# Side-chain swaps in an antibody Fv against RelE

The target was the addiction module toxin RelE from Mucilaginibacter.

Target sequence: MYRLVVLKSAAEDIKESAKWYEEQKEGLGKRFKSQVLHKLNNVQRNPLLYAVKFSEQFRFAQVDVFPFLIVFEIVGDEVRVNSVFHTSRNPSRF

Starting Fv, with each chain numbered sequentially: VH: QVQLVQSGAEVRKPGASVKVSCKASGDTFNTYEISWVRQAPGQGLEWMGSIVVFIDTTAYAQKFQGRVTITADESTSTAYMELSSLRSEDTAIYYCARAGVFTKAGSSWGKGTLVTVSS VL: DIQMTQSPSTLSASIGDRVTITCRASEGVSTDLAWYQQKPGKAPKLLIYKASTLQSGAPSRFSGSGSGTDFTLTISSLQPDDFATYYCQQTFTDRLTFGGGTKLEIK

The predicted pose of the binder on its target:
């Protein structure tokens, strides 16, 4: 069983994007947060289902419905979430 | 091992407000849900509300909607519950509990804060 | 909000007995149900989550079963430390609710 760790950078990514979506339409930010939580649950349960994609350590999970990627790594018994960013942005900024 | 340290006992008059704090030890405060549960003398457990810290999302029991506000400060690893418009029936022990965001079950509990509302 | 009904409200049993406590939800809650133990003057202690998963550090004589609306907590062989009040809680919705409690007393 892996322990979920959401780094401050990822938490801020989620809050900022959720705020932007809520400004576009009432309730959309809430829906975004819900989809992020759903994917984080899947990642935490089965992180090895997501292949290593970057720097031989980072794995990507696609947020459902929204064009966002969750970037995480496995460190011991932890799933460490580093960032959550829009798929049209450059992923190298971790 | 998470420890939850709650603020000390409070005495209030009817109509006032009270704010109870819950400080968590550990390095992953933001990855948890903090729930508030009260227990009046001789009564059962009553869930009041919760906050999922890293996304700042709250939920409140219908009974307390409009009177309870739950917040968290990540920089101090502290959650707060404020109950307004106090009545004598709000006299209770108020617990904070740490839960996993997906299981929602309280796996670690504070020792409780006695709030007494009397005229 | 979902109502949780526990039965019995009080149960008397002897050391060594097999004890069963039930919890019924007013609506289906899948397997999202927790069981807690509380002793007088103490905070509740989690025993079971997700209906049947034993919490780390909880004694193996405790087990949980059920899904949907009907759930049970079982103590296979009652020990002196088990005399307490037990609560179920649905964890299915974002507005959690507790059962009314079952006080387990020594016979």
């Amino acid at each position: 069983m892996y322990r979920l760790v959401v780094l401050k950078s990822a938490a801020e990514d989620i809050k900022e994007s959720a705020k932007w979506y809520e400004e576009q339409k009432e309730g959309l930010g809430k829906r975004f947060k819900s989809q992020v939580l759903h994917k984080l649950n899947n990642v935490q349960r089965n992180p090895l289902l997501y292949a290593v994609k970057f720097s031989e350590q980072f794995r990507f999970a696609q947020v459902d419905v929204f064009p966002f990627l969750i970037v995480f790594e496995i460190v011991g018994d932890e799933v460490r979430v580093n960032s959550v960013f829009h798929t049209s942005r450059n992923p190298s900024r971790f | 091992q998470v420890q939850l340290v709650q603020s000390g006992a409070e005495v209030r008059k009817p109509g006032a407000s009270v704010k109870v704090s819950c400080k968590a030890s550990g390095d992953t405060f933001n990855t948890y849900e903090i729930s508030w549960v009260r227990q009046a003398p001789g009564q059962g457990l009553e869930w009041m509300g919760s906050i999922v810290v890293f996304i700042d999302t709250t939920a409140y029991a219908q009974k307390f909607q409009g009177r309870v506000t739950i917040t968290a400060d990540e920089s101090t690893s502290t959650a707060y519950m404020e109950l307004s418009s106090l009545r004598s029936e709000d006299t209770a022990i108020y617990y904070c509990a740490r839960a996993g965001v997906f299981t929602k079950a309280g796996s670690s509990w504070g020792k409780g804060t006695l709030v007494t509302v009397s005229s | 909000d979902i109502q949780m009904t526990q039965s019995p409200s009080t149960l008397s049993a002897s050391i060594g007995d097999r004890v069963t406590i039930t919890c019924r939800a007013s609506e289906g809650v899948s397997t999202d149900l927790a069981w807690y133990q509380q002793k007088p003057g103490k905070a509740p202690k989690l025993l079971i989550y997700k209906a049947s998963t034993l919490q780390s550090g909880a004694p193996s004589r405790f087990s949980g079963s059920g899904s949907g609306t009907d759930f049970t907590l079982t103590i296979s062989s009652l020990q002196p430390d088990d005399f307490a009040t037990y609560y179920c809680q649905q964890t299915f919705t974002d507005r959690l609710t507790f059962g009314g409690g079952t006080k387990l007393e020594i016979k």

All structures and binding effects described here are computed predictions, not experimental measurements.

## Step 1. Heavy I55->F

Heavy I55->F was predicted to reduce affinity sharply compared with the parent, the best design so far. In CDR-H2, isoleucine had nestled against target I14, K33 and L37, with a backbone hydrogen bond to K33. Phenylalanine yielded no reliable bound pose, suggesting that this helical surface required a particular shape as well as hydrophobicity. The swap was dropped.

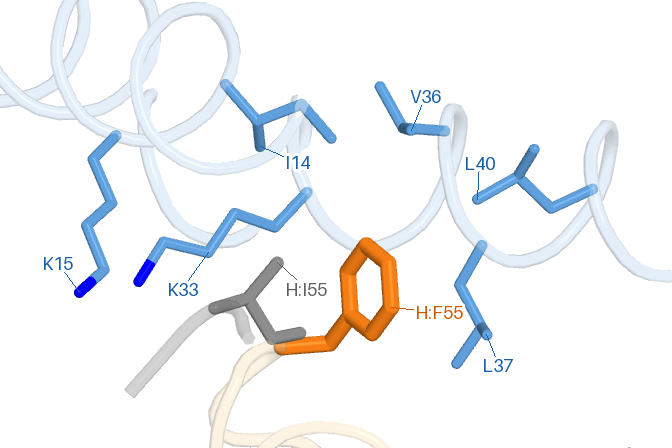
Heavy I55->F near target I14, K33 and L37, with the old side chain gray, the new one orange and target residues blue. Dashes in these pictures mark polar contacts in a single prediction; some don't hold up in repeat predictions, and the text doesn't count them.

## Step 2. Heavy F102->T

The heavy F102->T variant was predicted to associate less readily than the parent. The CDR-H3 phenylalanine had spanned target L4, L37, L40 and N41. Threonine touched N41 and hydrogen-bonded to Q44 but reached none of the leucines, and heavy N30 lost its hydrogen bond to target V6. The new polar contacts, including a salt bridge from light D32 to target R45, apparently could not replace the hydrophobic ones. F102 stayed.

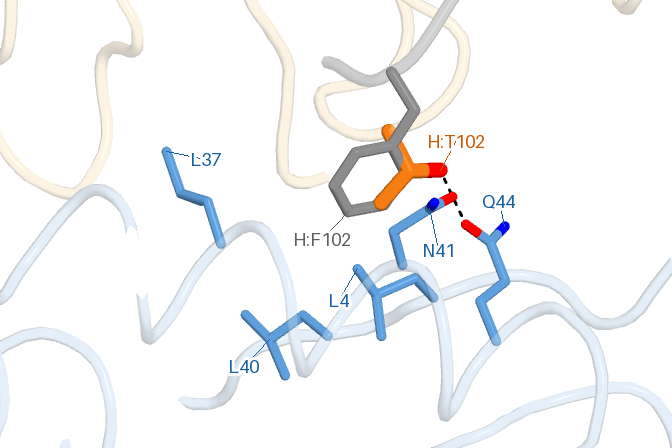
Heavy F102->T beside target L4, L37, L40, N41 and Q44.

## Step 3. Heavy D56->M

The change was heavy D56->M, and the predicted effect was a looser hold on the target. Both side chains at this CDR-H2 position only grazed target K15 and K33, so direct contacts did not explain the result. Removing a negative charge near lysines may have been unfavorable even without a salt bridge. Aspartate was retained.

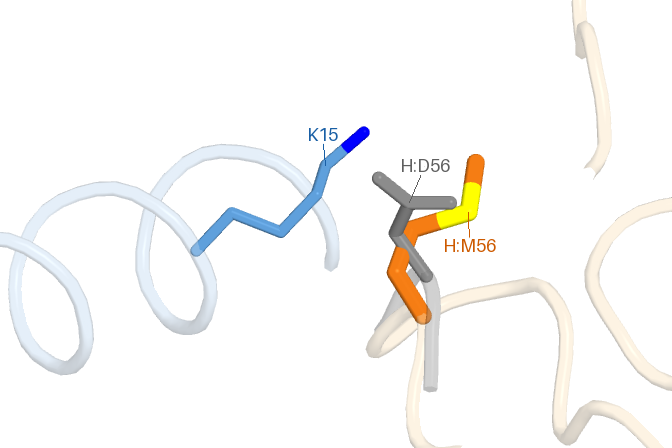
Heavy D56->M near target K15.

## Step 4. Heavy F29->S

Carrying heavy F29->S, the Fv was expected to bind more strongly than the parent. The CDR-H1 phenylalanine had made no lasting target contact, and serine merely brushed target R3 and L4. Elsewhere, heavy T31 shifted from target V5 to L4, and light D94 formed a salt bridge with target K30. Heavy F54 lost contact with target I14, and heavy E74 lost its salt bridge to target K15.

The benefit was probably indirect, perhaps because a smaller residue let the loop settle differently. This variant became the parent.

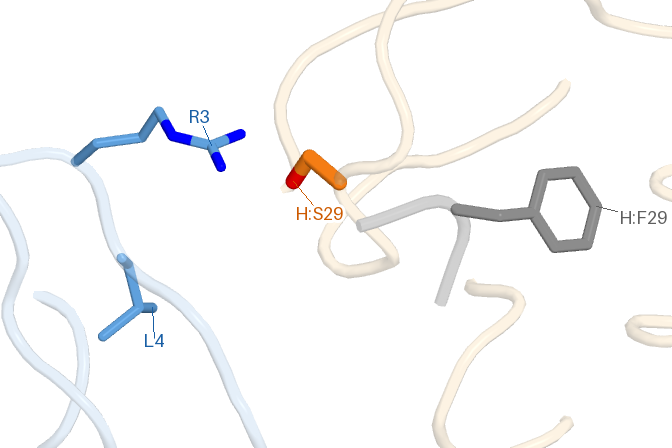
Heavy F29->S beside target R3 and L4.

## Step 5. Heavy S29->E + heavy F102->L

Heavy S29->E + heavy F102->L, compared with the parent, was predicted to reduce affinity. Glutamate only skimmed target R3, forming no salt bridge. Leucine kept the ring's contacts with target L4, N41 and Q44 but missed L40. Heavy D56 and T58 gained backbone hydrogen bonds to target K33 and K30, respectively, while heavy T57 lost its bond to K33. Reduced hydrophobic coverage was a plausible cause, although the swaps were not tested separately. Neither was kept.

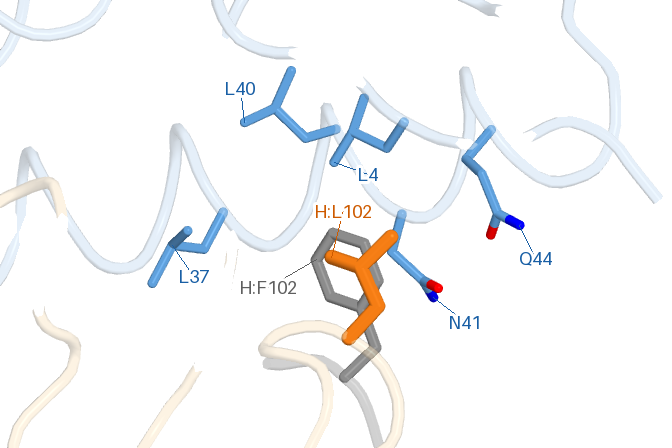
Heavy F102->L among target L4, L37, L40, N41 and Q44.

## Step 6. Heavy F102->I

The heavy F102->I variant was computed to associate far less readily than the parent. Isoleucine retained only target N41, giving up L4, L40 and Q44, and a new contact between heavy V101 and target L37 did not compensate. Together with the threonine and leucine variants, this suggested that the site needed the reach and breadth of the ring. The parent was unchanged.

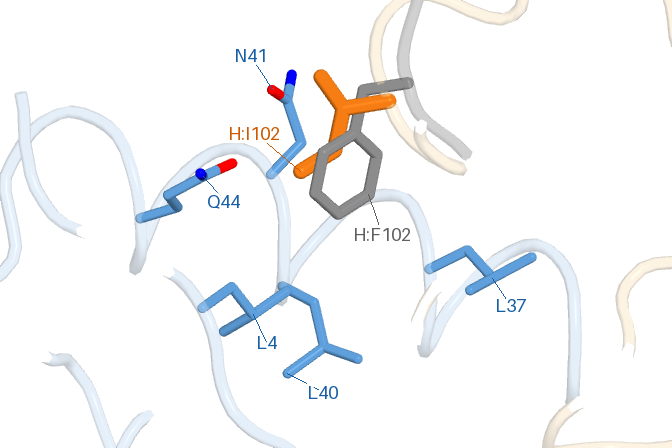
Heavy F102->I alongside target L4, L40, N41 and Q44.

## Step 7. Heavy F54->W

With heavy F54->W, the predicted hold became much looser. The CDR-H2 phenylalanine had rested against target V6, L37 and L40, where strand and helix meet. Tryptophan kept V6 and L37 but lost L40. Heavy E74 regained its salt bridge to target K15, while light K50 came close to the like-charged target R45. The larger ring probably fitted poorly and shifted the binder, and it was discarded.

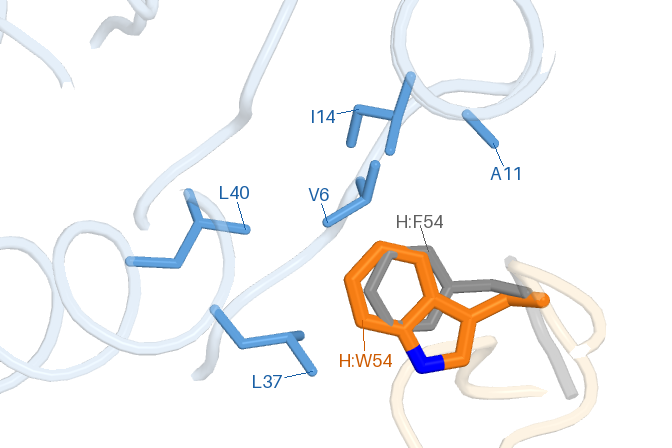
Heavy F54->W among target V6, A11, I14, L37 and L40.

## Step 8. Heavy I55->V + heavy F102->P

Carrying heavy I55->V + heavy F102->P, the Fv was expected to be a much weaker binder than the parent. No dependable pose emerged. Valine shortened the side chain that had met target I14, K33 and L37, while proline removed the ring covering target L4 and L40 and constrained the backbone. Either could have been responsible, and both were dropped.

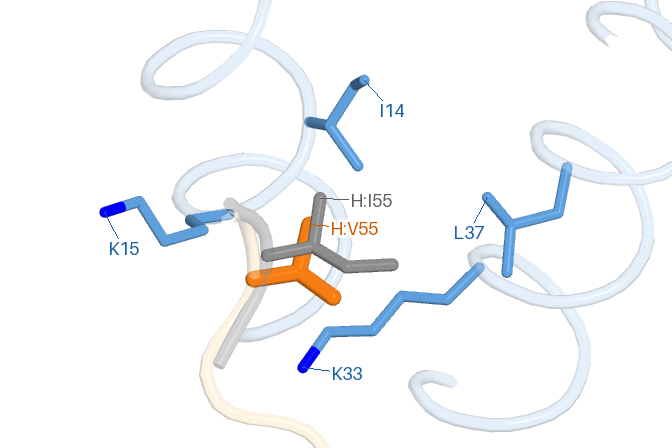
Heavy I55->V near target I14, K15, K33 and L37, with the variant laid onto the parent's pose.

## Step 9. Light T53->I

Light T53->I was predicted to leave affinity about where it was in the parent. Neither residue at this CDR-L2 position made sustained contact with the target, so the added hydrophobic surface presumably had nothing to cover. The swap was not adopted.

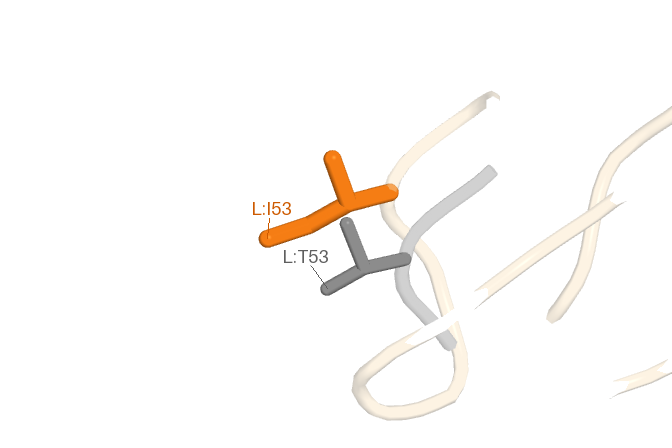
Light T53->I, with no target residue close enough to be drawn.

## Step 10. Heavy F54->Y + heavy T57->S

The heavy F54->Y + heavy T57->S variant was predicted to associate far less readily than the parent. Its pose could not be established with confidence. Tyrosine added a hydroxyl to a ring that had faced nonpolar target V6, L37 and L40, and serine replaced a threonine hydrogen-bonded to target K33. Burying that hydroxyl may have been costly, but its effect was not isolated. The parent stood.

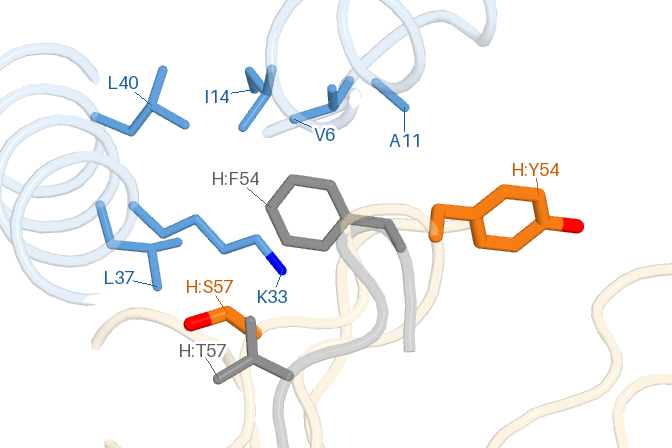
Heavy F54->Y + heavy T57->S near target V6, K33, L37 and L40.

## Step 11. Heavy N30->R + heavy T57->N

After heavy N30->R + heavy T57->N, the modelled hold was neither appreciably tighter nor looser. In CDR-H1, arginine preserved the hydrogen bond to the target V6 backbone and also leaned against target K8. Asparagine at 57 touched target K33 without threonine's hydrogen bond. The backbone bonds from heavy D56 and T58 reappeared, while heavy T31 lost target L4. Gains and losses seemed to balance, and neither swap was carried forward.

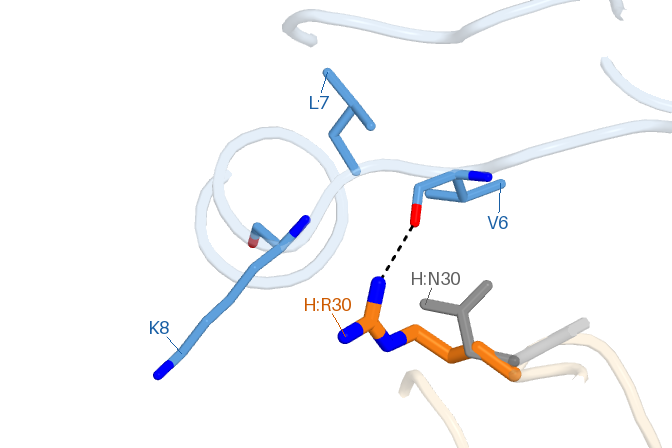
Heavy N30->R beside target V6, L7 and K8.

## Step 12. Heavy N30->F

Carrying heavy N30->F, the Fv was expected to bind more weakly than the parent. Phenylalanine lay against target R3, and the hydrogen bond to the V6 backbone disappeared. A hydrogen bond from heavy T31 to the target L4 backbone and the returning salt bridge from heavy E74 to target K15 were not enough. Asparagine and arginine can both donate side-chain hydrogen bonds, which this part of the strand appeared to favor. N30 remained.

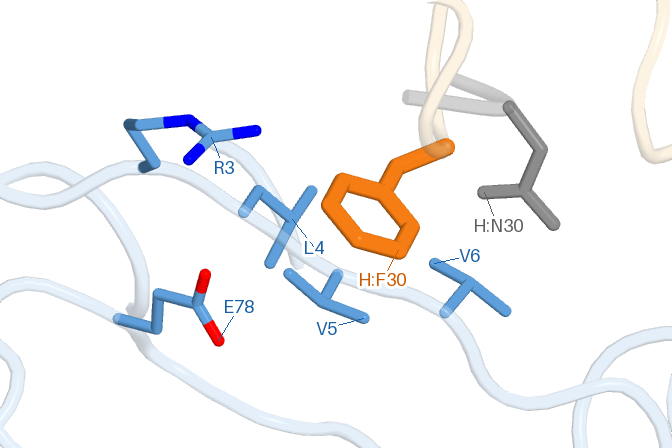
Heavy N30->F along target R3, L4, V5 and V6.

## Step 13. Heavy T31->I + heavy T57->D

Heavy T31->I + heavy T57->D, compared with the parent, was predicted to enhance affinity greatly. In CDR-H1, isoleucine met target L4 and V6 as threonine had, but with a wholly nonpolar side chain suited to them. Aspartate exchanged threonine's hydrogen bond to target K33 for a salt bridge with K30, while still lying against K33.

The backbone bonds from heavy D56 and T58 also formed, but they had appeared in steps 5 and 11 without a net gain. Better hydrophobic matching and charge pairing were both plausible contributors, and their shares could not be separated. Both swaps entered the parent.

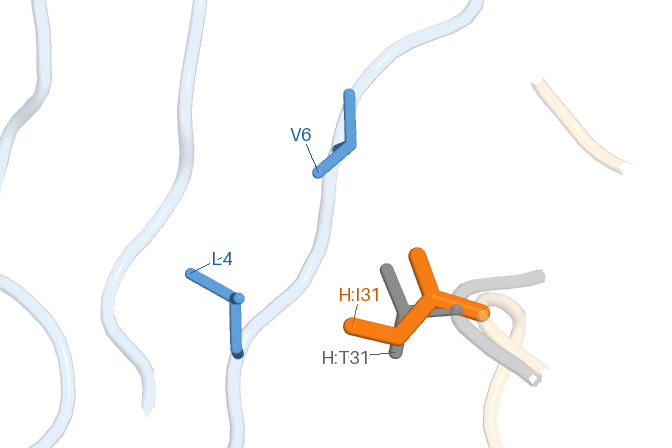
Heavy T31->I against target L4 and V6.

## Step 14. Heavy I55->K + heavy D57->R

The heavy I55->K + heavy D57->R variant was computed to associate far less readily than the parent. It produced no credible pose. Lysine put a charge where isoleucine had met target I14 and L37, and arginine reversed the charge that had paired with target K30. Lost hydrophobic contact and repulsion from the target's lysines could both have contributed. The pair was discarded.

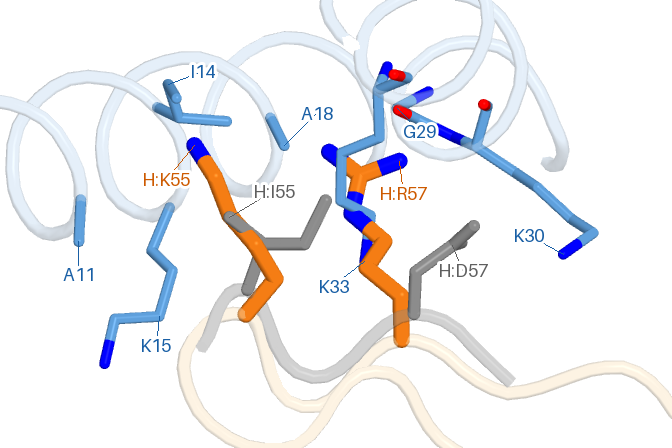
Heavy I55->K + heavy D57->R near target I14, K15, K30 and K33, with the variant laid onto the parent's pose.

## Step 15. Heavy E33->Q + heavy A59->T

With heavy E33->Q + heavy A59->T, the predicted hold tightened. In CDR-H2, alanine had scarcely reached target K30, whereas threonine hydrogen-bonded to it, and light D94 lost its salt bridge to that lysine. Position 33 in CDR-H1 had no persistent target contact before or after. The new bond offered the most visible explanation, but an indirect benefit from neutralizing heavy E33 could not be excluded. Both swaps were kept.

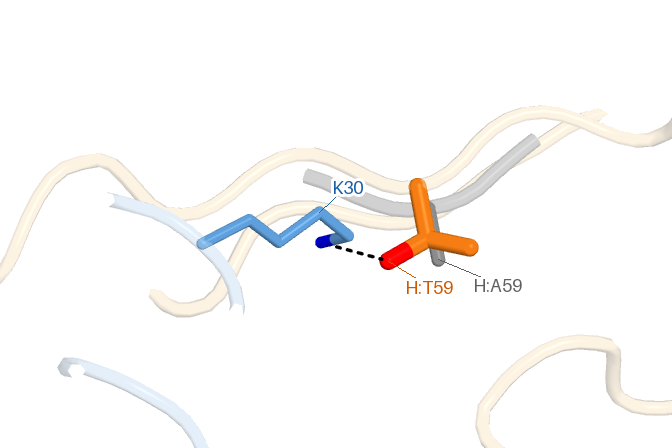
Heavy A59->T beside target K30.

## Step 16. Heavy F54->L + heavy D57->E

Carrying heavy F54->L + heavy D57->E, the Fv was expected to be a far weaker binder than the parent. Leucine kept target V6 and reached A11 but lost L37. Glutamate retained the salt bridge to target K30 and added another to K33, and heavy N30 settled against target V5 and V6. Losing the ring may have outweighed these gains, although the longer acid might have carried its own cost. Neither swap was retained.

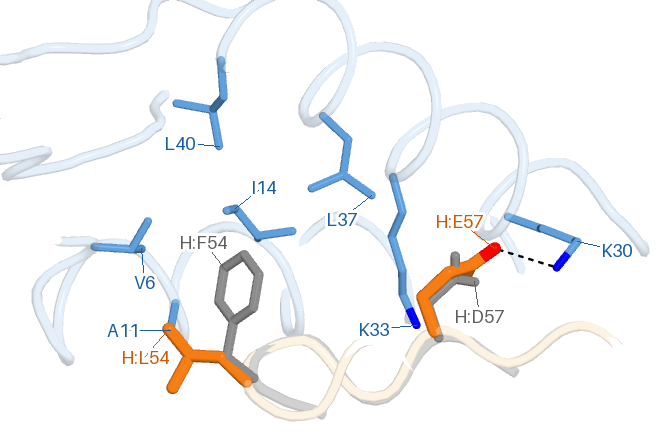
Heavy F54->L + heavy D57->E near target V6, A11, K30, K33 and L37.

## The final design

The best design came from step 15 and carried heavy F29->S + T31->I + E33->Q + T57->D + A59->T. It was predicted to bind far more strongly than the starting Fv, with a confidently modelled interface.

Final sequence: VH: QVQLVQSGAEVRKPGASVKVSCKASGDTSNIYQISWVRQAPGQGLEWMGSIVVFIDDTTYAQKFQGRVTITADESTSTAYMELSSLRSEDTAIYYCARAGVFTKAGSSWGKGTLVTVSS VL: DIQMTQSPSTLSASIGDRVTITCRASEGVSTDLAWYQQKPGKAPKLLIYKASTLQSGAPSRFSGSGSGTDFTLTISSLQPDDFATYYCQQTFTDRLTFGGGTKLEIK

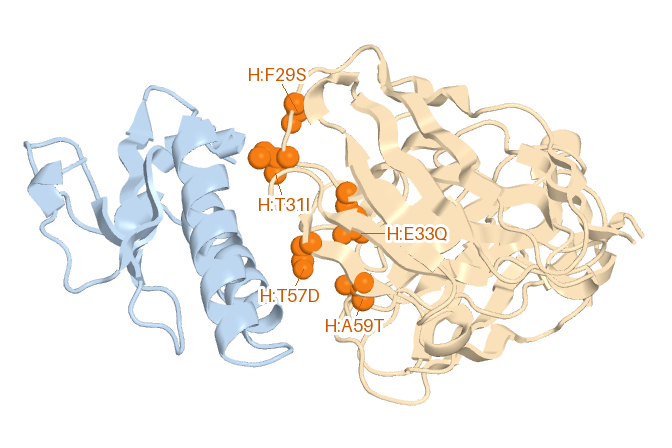
The final complex, with the target pale blue, the binder pale orange and side chains that differ from the start as orange spheres.

## What this target wants from a binder

The predictions favored a closely fitted hydrophobic core from the heavy chain: F54 against target V6 and L37, I55 against I14, K33 and L37, and F102 across L4, L40 and N41. Heavy V52 added contact with target L37. Every variant that altered 54, 55 or 102 fared worse, although several also carried a second swap.

Along the target strand, they favored nonpolar heavy I31 near V6, small S29, and a hydrogen-bond donor over phenylalanine at heavy 30. Around target K30 and K33, they favored acidic and polar partners: heavy D56, D57 and T59, supported by backbone hydrogen bonds from the same loop. I31 and D57 were evaluated only together, as were T59 and the neutral heavy Q33.

The changes to avoid were resizing the core side chains or making them polar, removing the acid at heavy 56, and probably placing positive charge opposite the target's lysines. Extra salt bridges did not rescue predicted binding when the core was disturbed.